Engineer: The binder covers a surface of loops and strand residues, mixing hydrophobic and acidic side chains, on a Rieske domain-containing protein from Gammaproteobacteria.

The target is: MNEWINVIAVSALPEGERHLTMAKGHPILIFNLEGNFYAIEDCCTHQGLPLSDGELQGNEITCPFHGAKFNIITGEVTEPPAFENLITFETRVIEGMLQILI

The starting antibody Fv is: VH: QVQLVESGGGVVQPGRSLRLSCASSGFTFSSHDMHWVRQPPGKGLEWVAFIIDNGSKKYYSDSVKGRFTISRDNSKNTVYLQMNSLRAEDTALYYCARKMEGGRYGIDMDYWGQGTLVTVSS VL: EIVLTQSPSSLSASVQDRVTITCRASQVVYYPLAWFQQKPGKAPKLLIYATDKLQSGVPSRFRGSGSGTDFTLTISSLQPEDFATYYCQQLDSDSWTFGGGTKVDIK

This is the structural model for those sequences.
């Protein structure tokens, strides 16, 4: 059963920053992009390596290892060598606290 | 059959250099990331270095950073470890290992060589 | 740097005993943990990947579990071929680390 869980105060995740957390066994990377919060599983679908140090240009993150690219809003793979989409998680803000649905 | 064969080990004095090679066969070498892992005699395993399939990204443990360089030549199916400024604590059996192929969570080493011994003593 | 502390560092057990080995991390481990088996004079062999998944050819008596900072390897009925040293391993961003090892000897 999915539930909303607390992650971090929004004041602790400024615009342009990212936050790594763990929930229900998933490493989750959360971005503040222009005041909106987007959450992806921190696992490149190409070879399973972390996305956490990847460069973000617009809404596209580049896997720092092999260069696969993903849309952080939709999870869609946008450049090889990955061919599967990322898992994404819904986000919301309640009383200054960022939550994810998982 | 996957096979990894390390070579180039030997006895050297502190401050000297040594180059290890790991020749591979039985798989598409250019598709796999590679590791070096070492084991001092009678002691545990210590990760040393990692190189991605095309050689453009390289990562090192803090204990060897600045002294060791991992490289690869995909035309020869070989990964290398250049070890400079060697110290007594670098004495170990050096293994090469292949990163596990593919998919979500496949981040570990599935095939290992037999190792090549490096002894650093004065 | 994440330190993996294995306990016990060694143990003696009889064939058919249940054996439990623990691996404790100094910080939360975000990425899947692996277990390796090493027999004397041999290279390590991958047993468990992704914390709880058996590598091909590994008997079902081996089981991995855990999350966060606490992980275990369990051998449900120890066999003569299981006397070896066992290592846990994790990835922290771009750095792999091994635990100190647990030696399992015949009693």

Analyst: Every structure and binding outcome here is a computational prediction, not a measurement. Numbering is sequential along each chain. HC and LC mark the binder's heavy and light chains, and unmarked residues are the target's. Each design is compared with the reference, the best so far.

Engineer: LC Ser93 hydrogen-bonds to Asp53. True or false: LC serine 93 to arginine would favor binding.

Analyst: True, as predicted, and this becomes the reference. Arginine forms a salt bridge with Asp53, so charge pairing probably explains the gain.

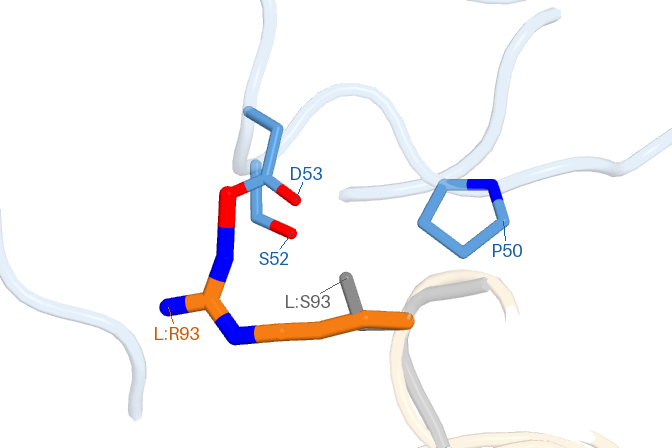
LC serine 93 to arginine beside Pro50, Ser52 and Asp53, with the old side chain gray, the new orange and target residues blue. Here and below, any dashes link polar atoms that lie close in one sampled model; only those that persist from model to model count as bonds in the text.

Engineer: Take HC glycine 103 to aspartate, HC arginine 104 to tryptophan and LC leucine 91 to isoleucine. The glycine's backbone bonds to His46 and Gly48, the arginine pairs with Glu41, and the leucine touches Pro50. Is binding preserved, improved or reduced?

Analyst: Reduced, in the prediction. Isoleucine keeps Pro50, but tryptophan gives up the salt bridge and aspartate sits near Glu84. Both plausibly suit this acidic patch poorly, though neither is tested alone.

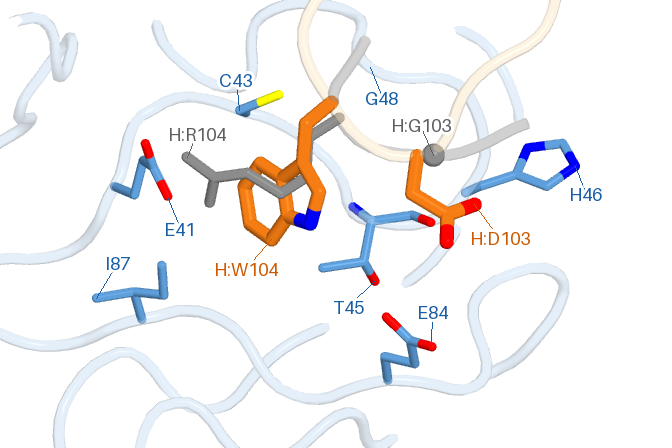
HC arginine 104 to tryptophan and glycine 103 to aspartate near Glu41, Gly48 and Glu84.

Engineer: HC Lys57 bonds to the Pro64 backbone, LC Val28 grazes Met22, and LC Tyr31 touches Pro27 and Pro50 and bonds to Asp42. How do HC lysine 57 to arginine, LC valine 28 to isoleucine and LC tyrosine 31 to leucine affect the favorability of binding?

Analyst: Its predicted favorability goes down. Arginine keeps the backbone bond, isoleucine makes no lasting contact, and leucine keeps the prolines but loses Asp42. Removing the ring may be the cost.

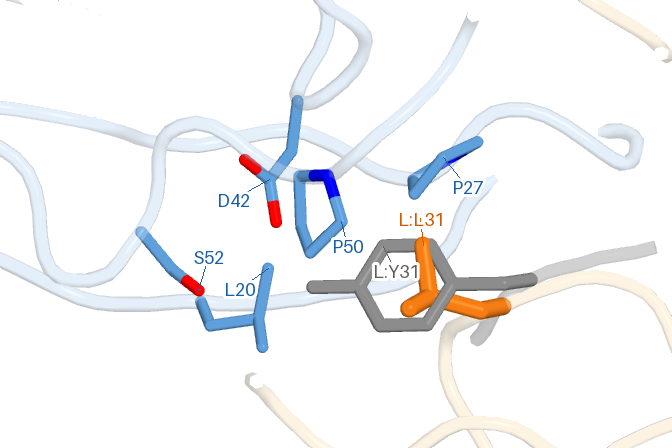
LC tyrosine 31 to leucine near Pro27, Asp42 and Pro50.

Engineer: HC Ile52 rests against Phe65 and His66. With HC isoleucine 52 to tyrosine, would binding get stronger?

Analyst: No, it is expected to weaken greatly. The binder cannot be placed reliably, so its contacts are unknown. The ring may be too bulky here.

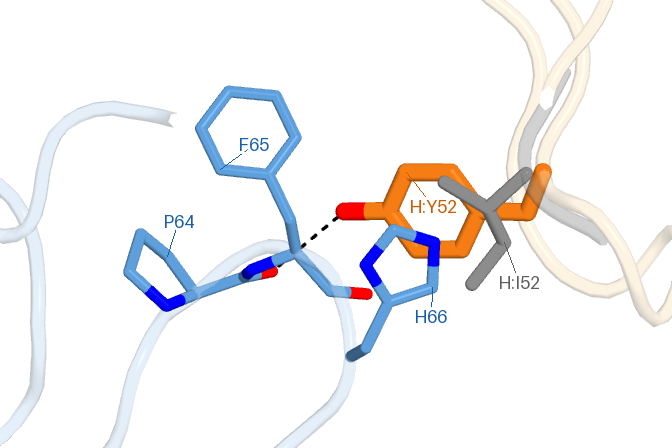
HC isoleucine 52 to tyrosine near Pro64, Phe65 and His66.

Engineer: LC Tyr30 lies on Leu20, Thr21 and Met22. True or false: LC tyrosine 30 to phenylalanine would favor binding.

Analyst: False; predicted binding is about the same, and the reference stays. Phenylalanine covers the same residues, suggesting the hydroxyl adds little.

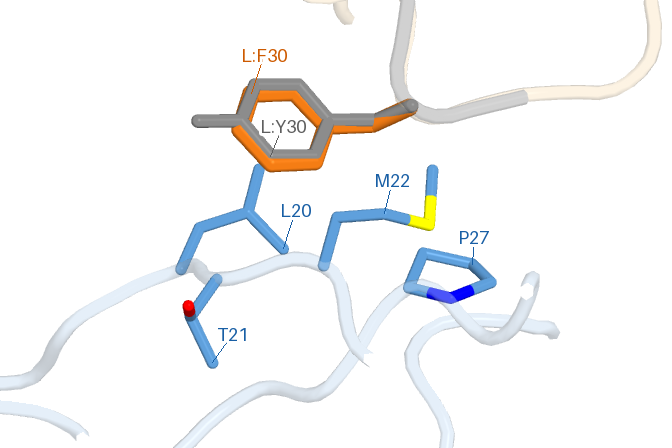
LC tyrosine 30 to phenylalanine by Leu20, Thr21 and Met22.

Engineer: On that same strand, is binding preserved, improved or reduced by LC tyrosine 30 to arginine?

Analyst: It is modelled as reduced. Arginine touches only Leu20, and its charge probably suits this largely nonpolar patch poorly.

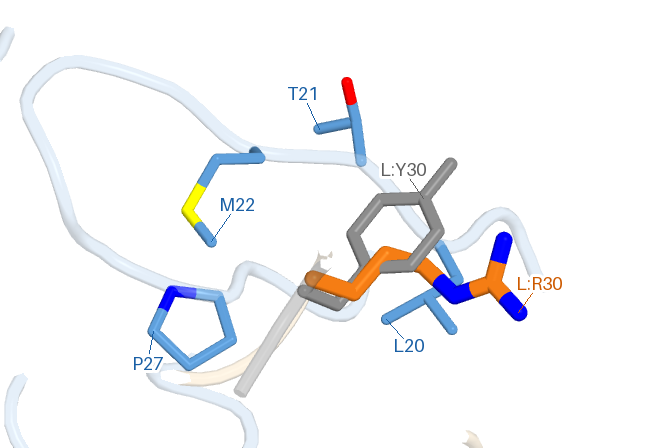
LC tyrosine 30 to arginine by Leu20, Thr21 and Met22.

Engineer: HC Ile52 contacts Phe65 and His66, HC Asp53 brushes His66, and HC Gly102 bonds through its backbone to Gln47. How does favorability respond to HC isoleucine 52 to glutamate, aspartate 53 to tyrosine and glycine 102 to serine?

Analyst: It falls sharply in the prediction, with no dependable binding arrangement. A charge against Phe65 could be costly, but the mutations cannot be separated.

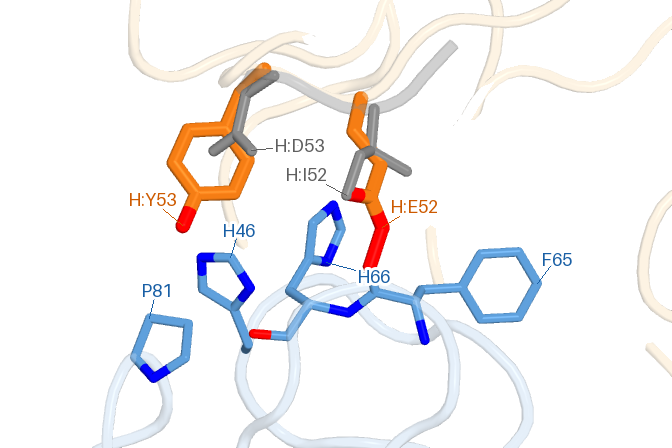
HC isoleucine 52 to glutamate and aspartate 53 to tyrosine near Phe65 and His66.

Engineer: Consider HC isoleucine 52 to valine, at Phe65 and His66; LC tyrosine 30 to proline, at Leu20 through Met22; and LC arginine 93 to lysine, at Asp53. Would binding get stronger?

Analyst: No, it is predicted to stay about level, leaving the reference unchanged. Valine keeps its partners and lysine the salt bridge, as their similar chemistry suggests. Proline touches only Leu20, so full coverage of that strand may be dispensable.

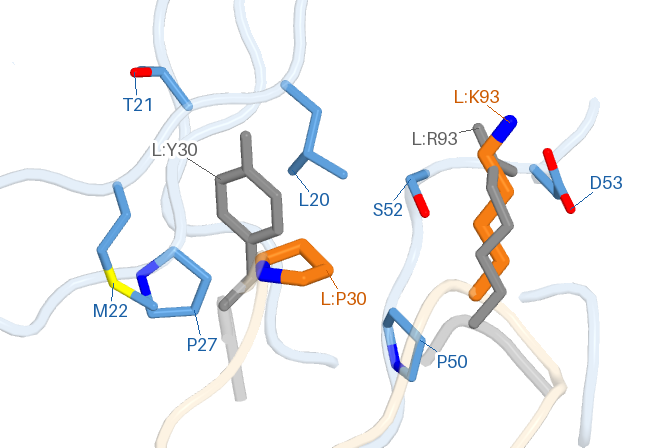
LC tyrosine 30 to proline and arginine 93 to lysine near Leu20, Met22 and Asp53.

Engineer: HC Asp33 bonds to His66, the HC Gly103 backbone bonds to His46 and Gly48, and LC Val29 skims Met22. True or false: HC aspartate 33 to valine, HC glycine 103 to arginine and LC valine 29 to phenylalanine would favor binding.

Analyst: False; the prediction strongly disfavors it, and the binder's placement is uncertain. Losing the His66 bond or crowding the glycine's position could each contribute.

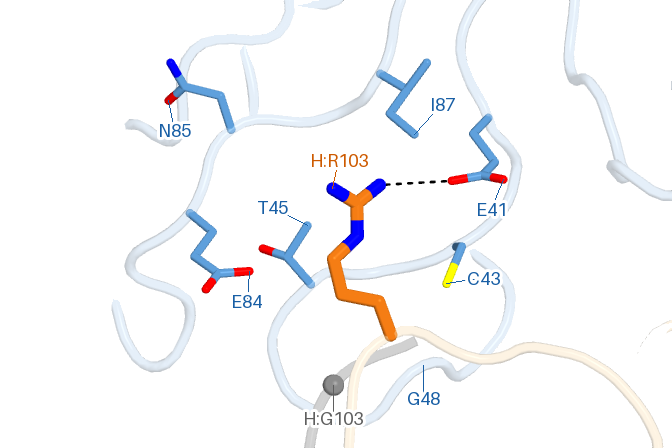
HC glycine 103 to arginine near Glu41, Gly48 and Glu84.

Engineer: LC Tyr31 touches Pro27 and Pro50 and bonds to Asp42. Is binding preserved, improved or reduced by LC tyrosine 31 to arginine?

Analyst: Predicted binding is reduced. Arginine gains a salt bridge with Asp42 but loses Pro27. Charge pairing apparently cannot replace the ring's packing.

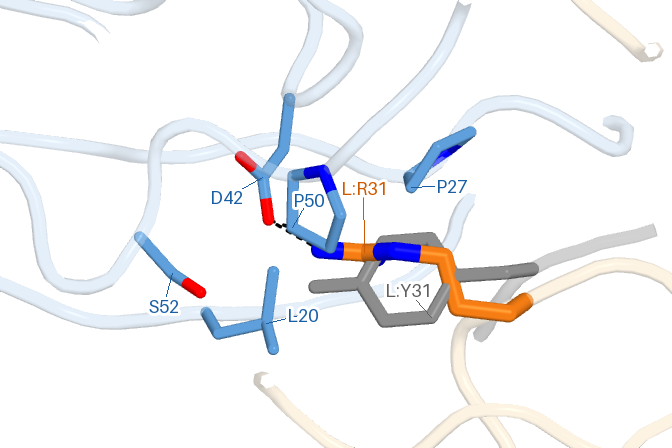
LC tyrosine 31 to arginine near Pro27, Asp42 and Pro50.

Engineer: HC Ile107 sits against Gly48 and Leu49. How does HC isoleucine 107 to asparagine affect favorability?

Analyst: Computed favorability goes up, making this the reference. Asparagine has no persistent target contact, while HC Tyr105 gains Pro27 and Cys43, and HC Phe50 gains Leu49. The loop may settle differently, but some hydrogen bonds also vanish, so the contacts leave the gain unexplained.

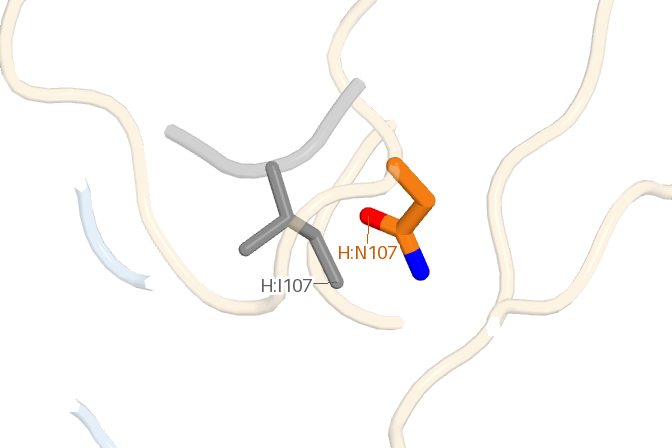
HC isoleucine 107 to asparagine, with the old binder overlaid on the new pose and no target residue near enough to draw.

Engineer: HC Phe50 touches Leu49 and Phe65, while the backbones of HC Gly102 and HC Gly106 bond to Gln47 and Gly48, respectively. With HC phenylalanine 50 to tyrosine, glycine 102 to arginine and glycine 106 to arginine, would binding get stronger?

Analyst: No, it is predicted to be much weaker. Tyrosine loses Leu49, neither arginine engages firmly, and the loop's backbone bonds to Gly48 disappear. Long side chains may prevent its close approach.

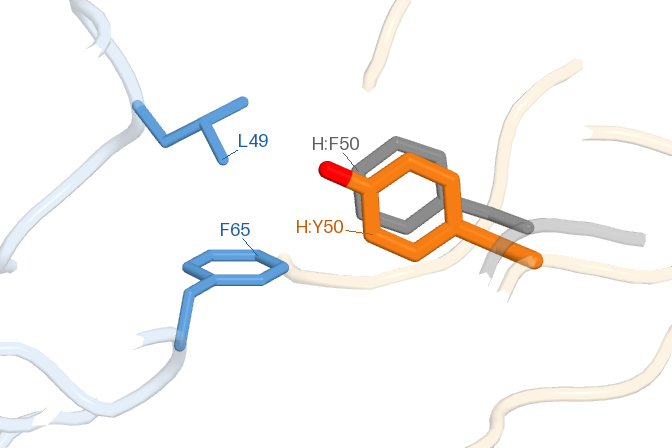
HC phenylalanine 50 to tyrosine beside Leu49 and Phe65.

Engineer: HC Arg104 pairs with Glu41, HC Gly106 bonds to Gly48, and LC Tyr31 touches Leu20 and the prolines while bonding to Asp42 and Ser52. True or false: HC arginine 104 to threonine, HC glycine 106 to glutamine and LC tyrosine 31 to arginine would favor binding.

Analyst: False; binding is expected to suffer. Threonine and glutamine make only glancing contact. The new arginine pairs with Asp42, which probably cannot offset losing the Glu41 salt bridge and the ring.

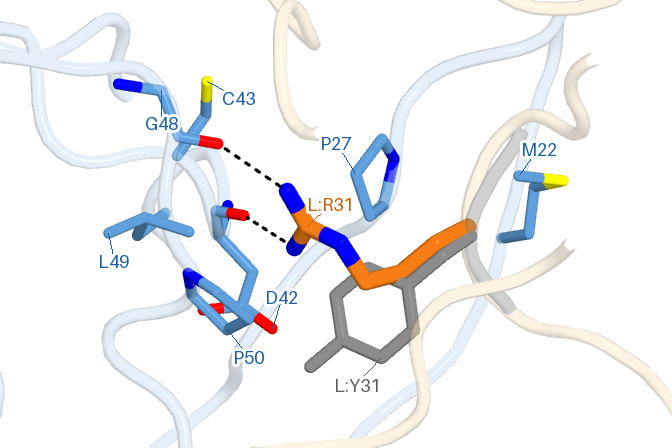
LC tyrosine 31 to arginine near Pro27, Asp42, Gly48 and Pro50.

Engineer: LC Tyr30 touches Leu20 and Thr21, LC Tyr31 has those same contacts I just gave for it, and LC Pro32 meets Met22 and Pro27. Is binding preserved, improved or reduced by LC tyrosine 30 to phenylalanine, tyrosine 31 to phenylalanine and proline 32 to tyrosine?

Analyst: Improved, by the prediction, and this becomes the reference. LC Phe30 keeps its partners. LC Phe31 trades hydrogen bonds for packing against Cys43 and Leu49, retaining the prolines, and LC Tyr32 bonds to Glu41. Either of these last two could help; this design cannot apportion the credit.

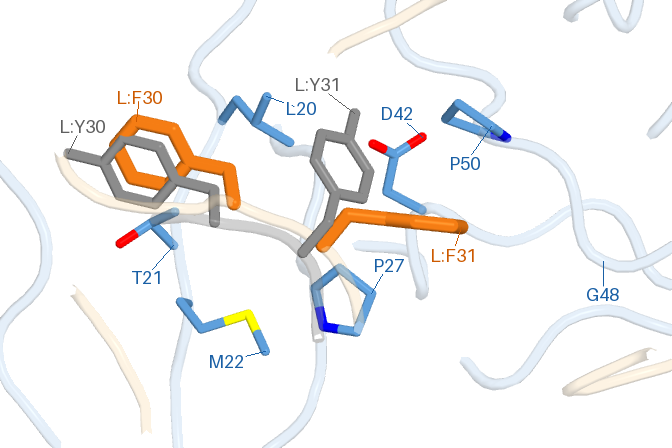
LC tyrosines 30 and 31 to phenylalanine near Leu20, Pro27, Asp42 and Pro50.

Engineer: LC Phe31 contacts Pro27, Cys43, Leu49 and Pro50. How does LC phenylalanine 31 to valine affect favorability?

Analyst: It drops steeply in the model. Valine reaches only Pro27 and seems too small to fill the site.

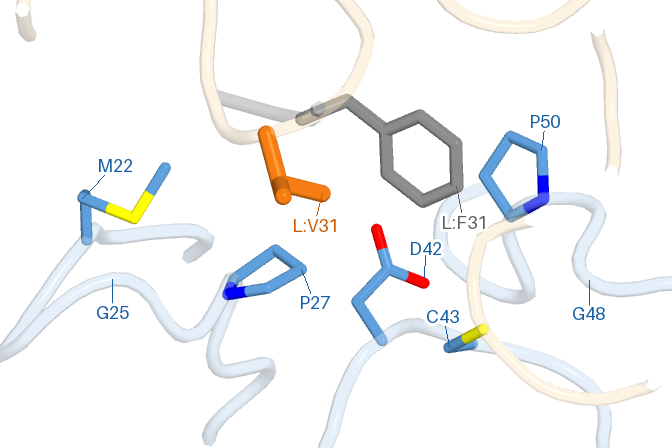
LC phenylalanine 31 to valine near Pro27, Cys43 and Pro50.

Engineer: HC Gly106 now only brushes Gln47 and Gly48. With HC glycine 106 to proline, would binding get stronger?

Analyst: No, predicted binding hardly changes, so the reference stands. Proline rests against Gly48, suggesting that a compact residue fits here.

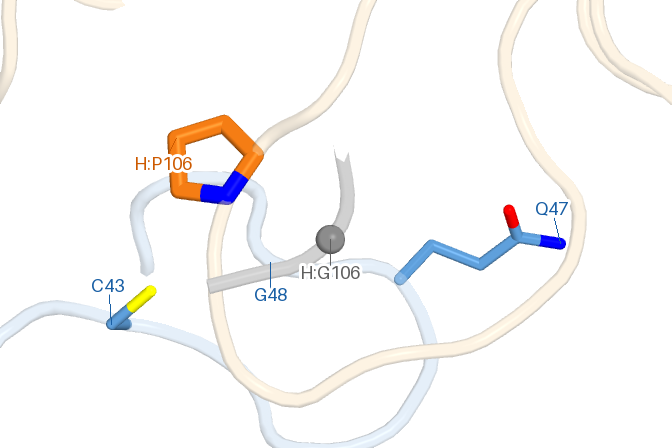
HC glycine 106 to proline near Gln47 and Gly48.

Engineer: LC Phe30 touches Leu20 and Thr21. True or false: LC phenylalanine 30 to tyrosine would favor binding.

Analyst: False; it is computed to be about equal, and the reference holds. The contacts match, so the hydroxyl again seems immaterial.

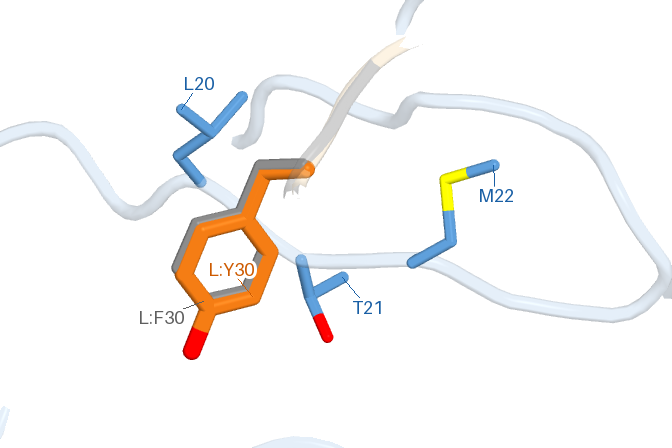
LC phenylalanine 30 to tyrosine by Leu20 and Thr21.

Engineer: LC Phe31 lies among Pro27, Cys43, Leu49 and Pro50. Is binding preserved, improved or reduced by LC phenylalanine 31 to tyrosine?

Analyst: Greatly reduced, in the prediction. Tyrosine regains the bonds to Asp42 and Ser52 but loses Cys43 and Leu49, and LC Tyr32 leaves Pro27. The hydroxyl probably holds the ring away from its better packing position. This isolates LC Phe31 as important, at least alongside LC Tyr32.

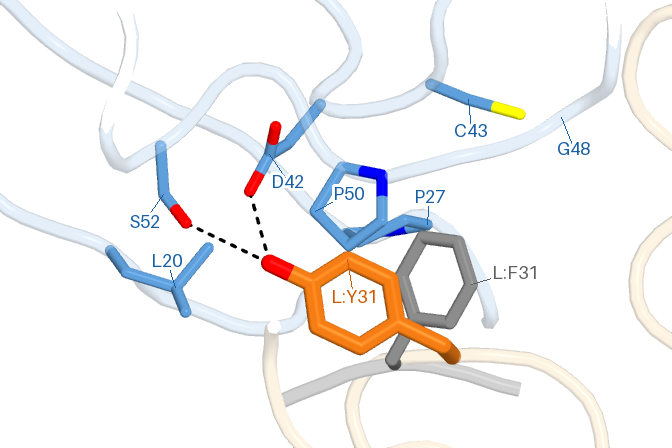
LC phenylalanine 31 to tyrosine near Asp42, Cys43, Pro50 and Ser52.

Engineer: Which design is best overall?

Analyst: The reference with LC serine 93 to arginine, HC isoleucine 107 to asparagine, LC tyrosines 30 and 31 to phenylalanine and LC proline 32 to tyrosine. It has a confidently modelled interface and is predicted to bind far better than the start.

Its sequence is: VH: QVQLVESGGGVVQPGRSLRLSCASSGFTFSSHDMHWVRQPPGKGLEWVAFIIDNGSKKYYSDSVKGRFTISRDNSKNTVYLQMNSLRAEDTALYYCARKMEGGRYGNDMDYWGQGTLVTVSS VL: EIVLTQSPSSLSASVQDRVTITCRASQVVFFYLAWFQQKPGKAPKLLIYATDKLQSGVPSRFRGSGSGTDFTLTISSLQPEDFATYYCQQLDRDSWTFGGGTKVDIK

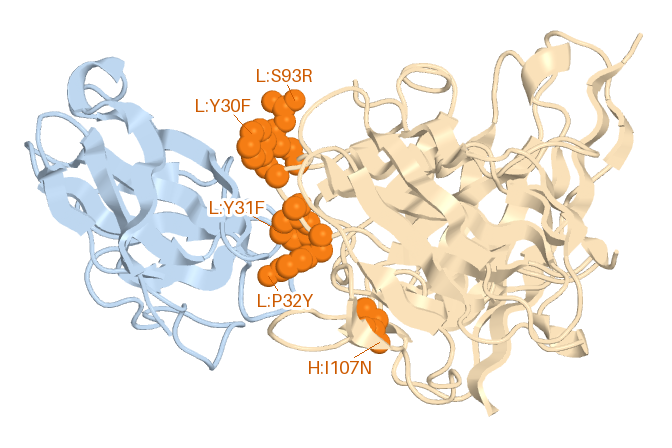
The final complex, with the target pale blue, the binder pale orange and side chains that differ from the start as orange spheres.

Engineer: What does this target want from a binder?

Analyst: The predictions favor phenylalanine at LC 31, against Pro27, Cys43, Leu49 and Pro50, and a modest aliphatic side chain at HC 52, against Phe65 and His66. They favor a positive residue at LC 93 near Asp53, although the final model shows contact there without the salt bridge. Asparagine is preferred over isoleucine at HC 107, for unclear reasons, and LC 30 accepts either phenylalanine or tyrosine.

The best design also has HC Arg104 and LC Tyr32 at Glu41, HC Asp33 at His66, and glycines at HC 102, 103 and 106, though only the last is varied alone, tolerating proline.

The predictions disfavor tyrosine at HC 52, arginine at LC 30, and valine or arginine at LC 31, as well as tyrosine there beside LC Tyr32. At that position, hydrophobic fit appears to matter more than an added hydrogen bond or salt bridge.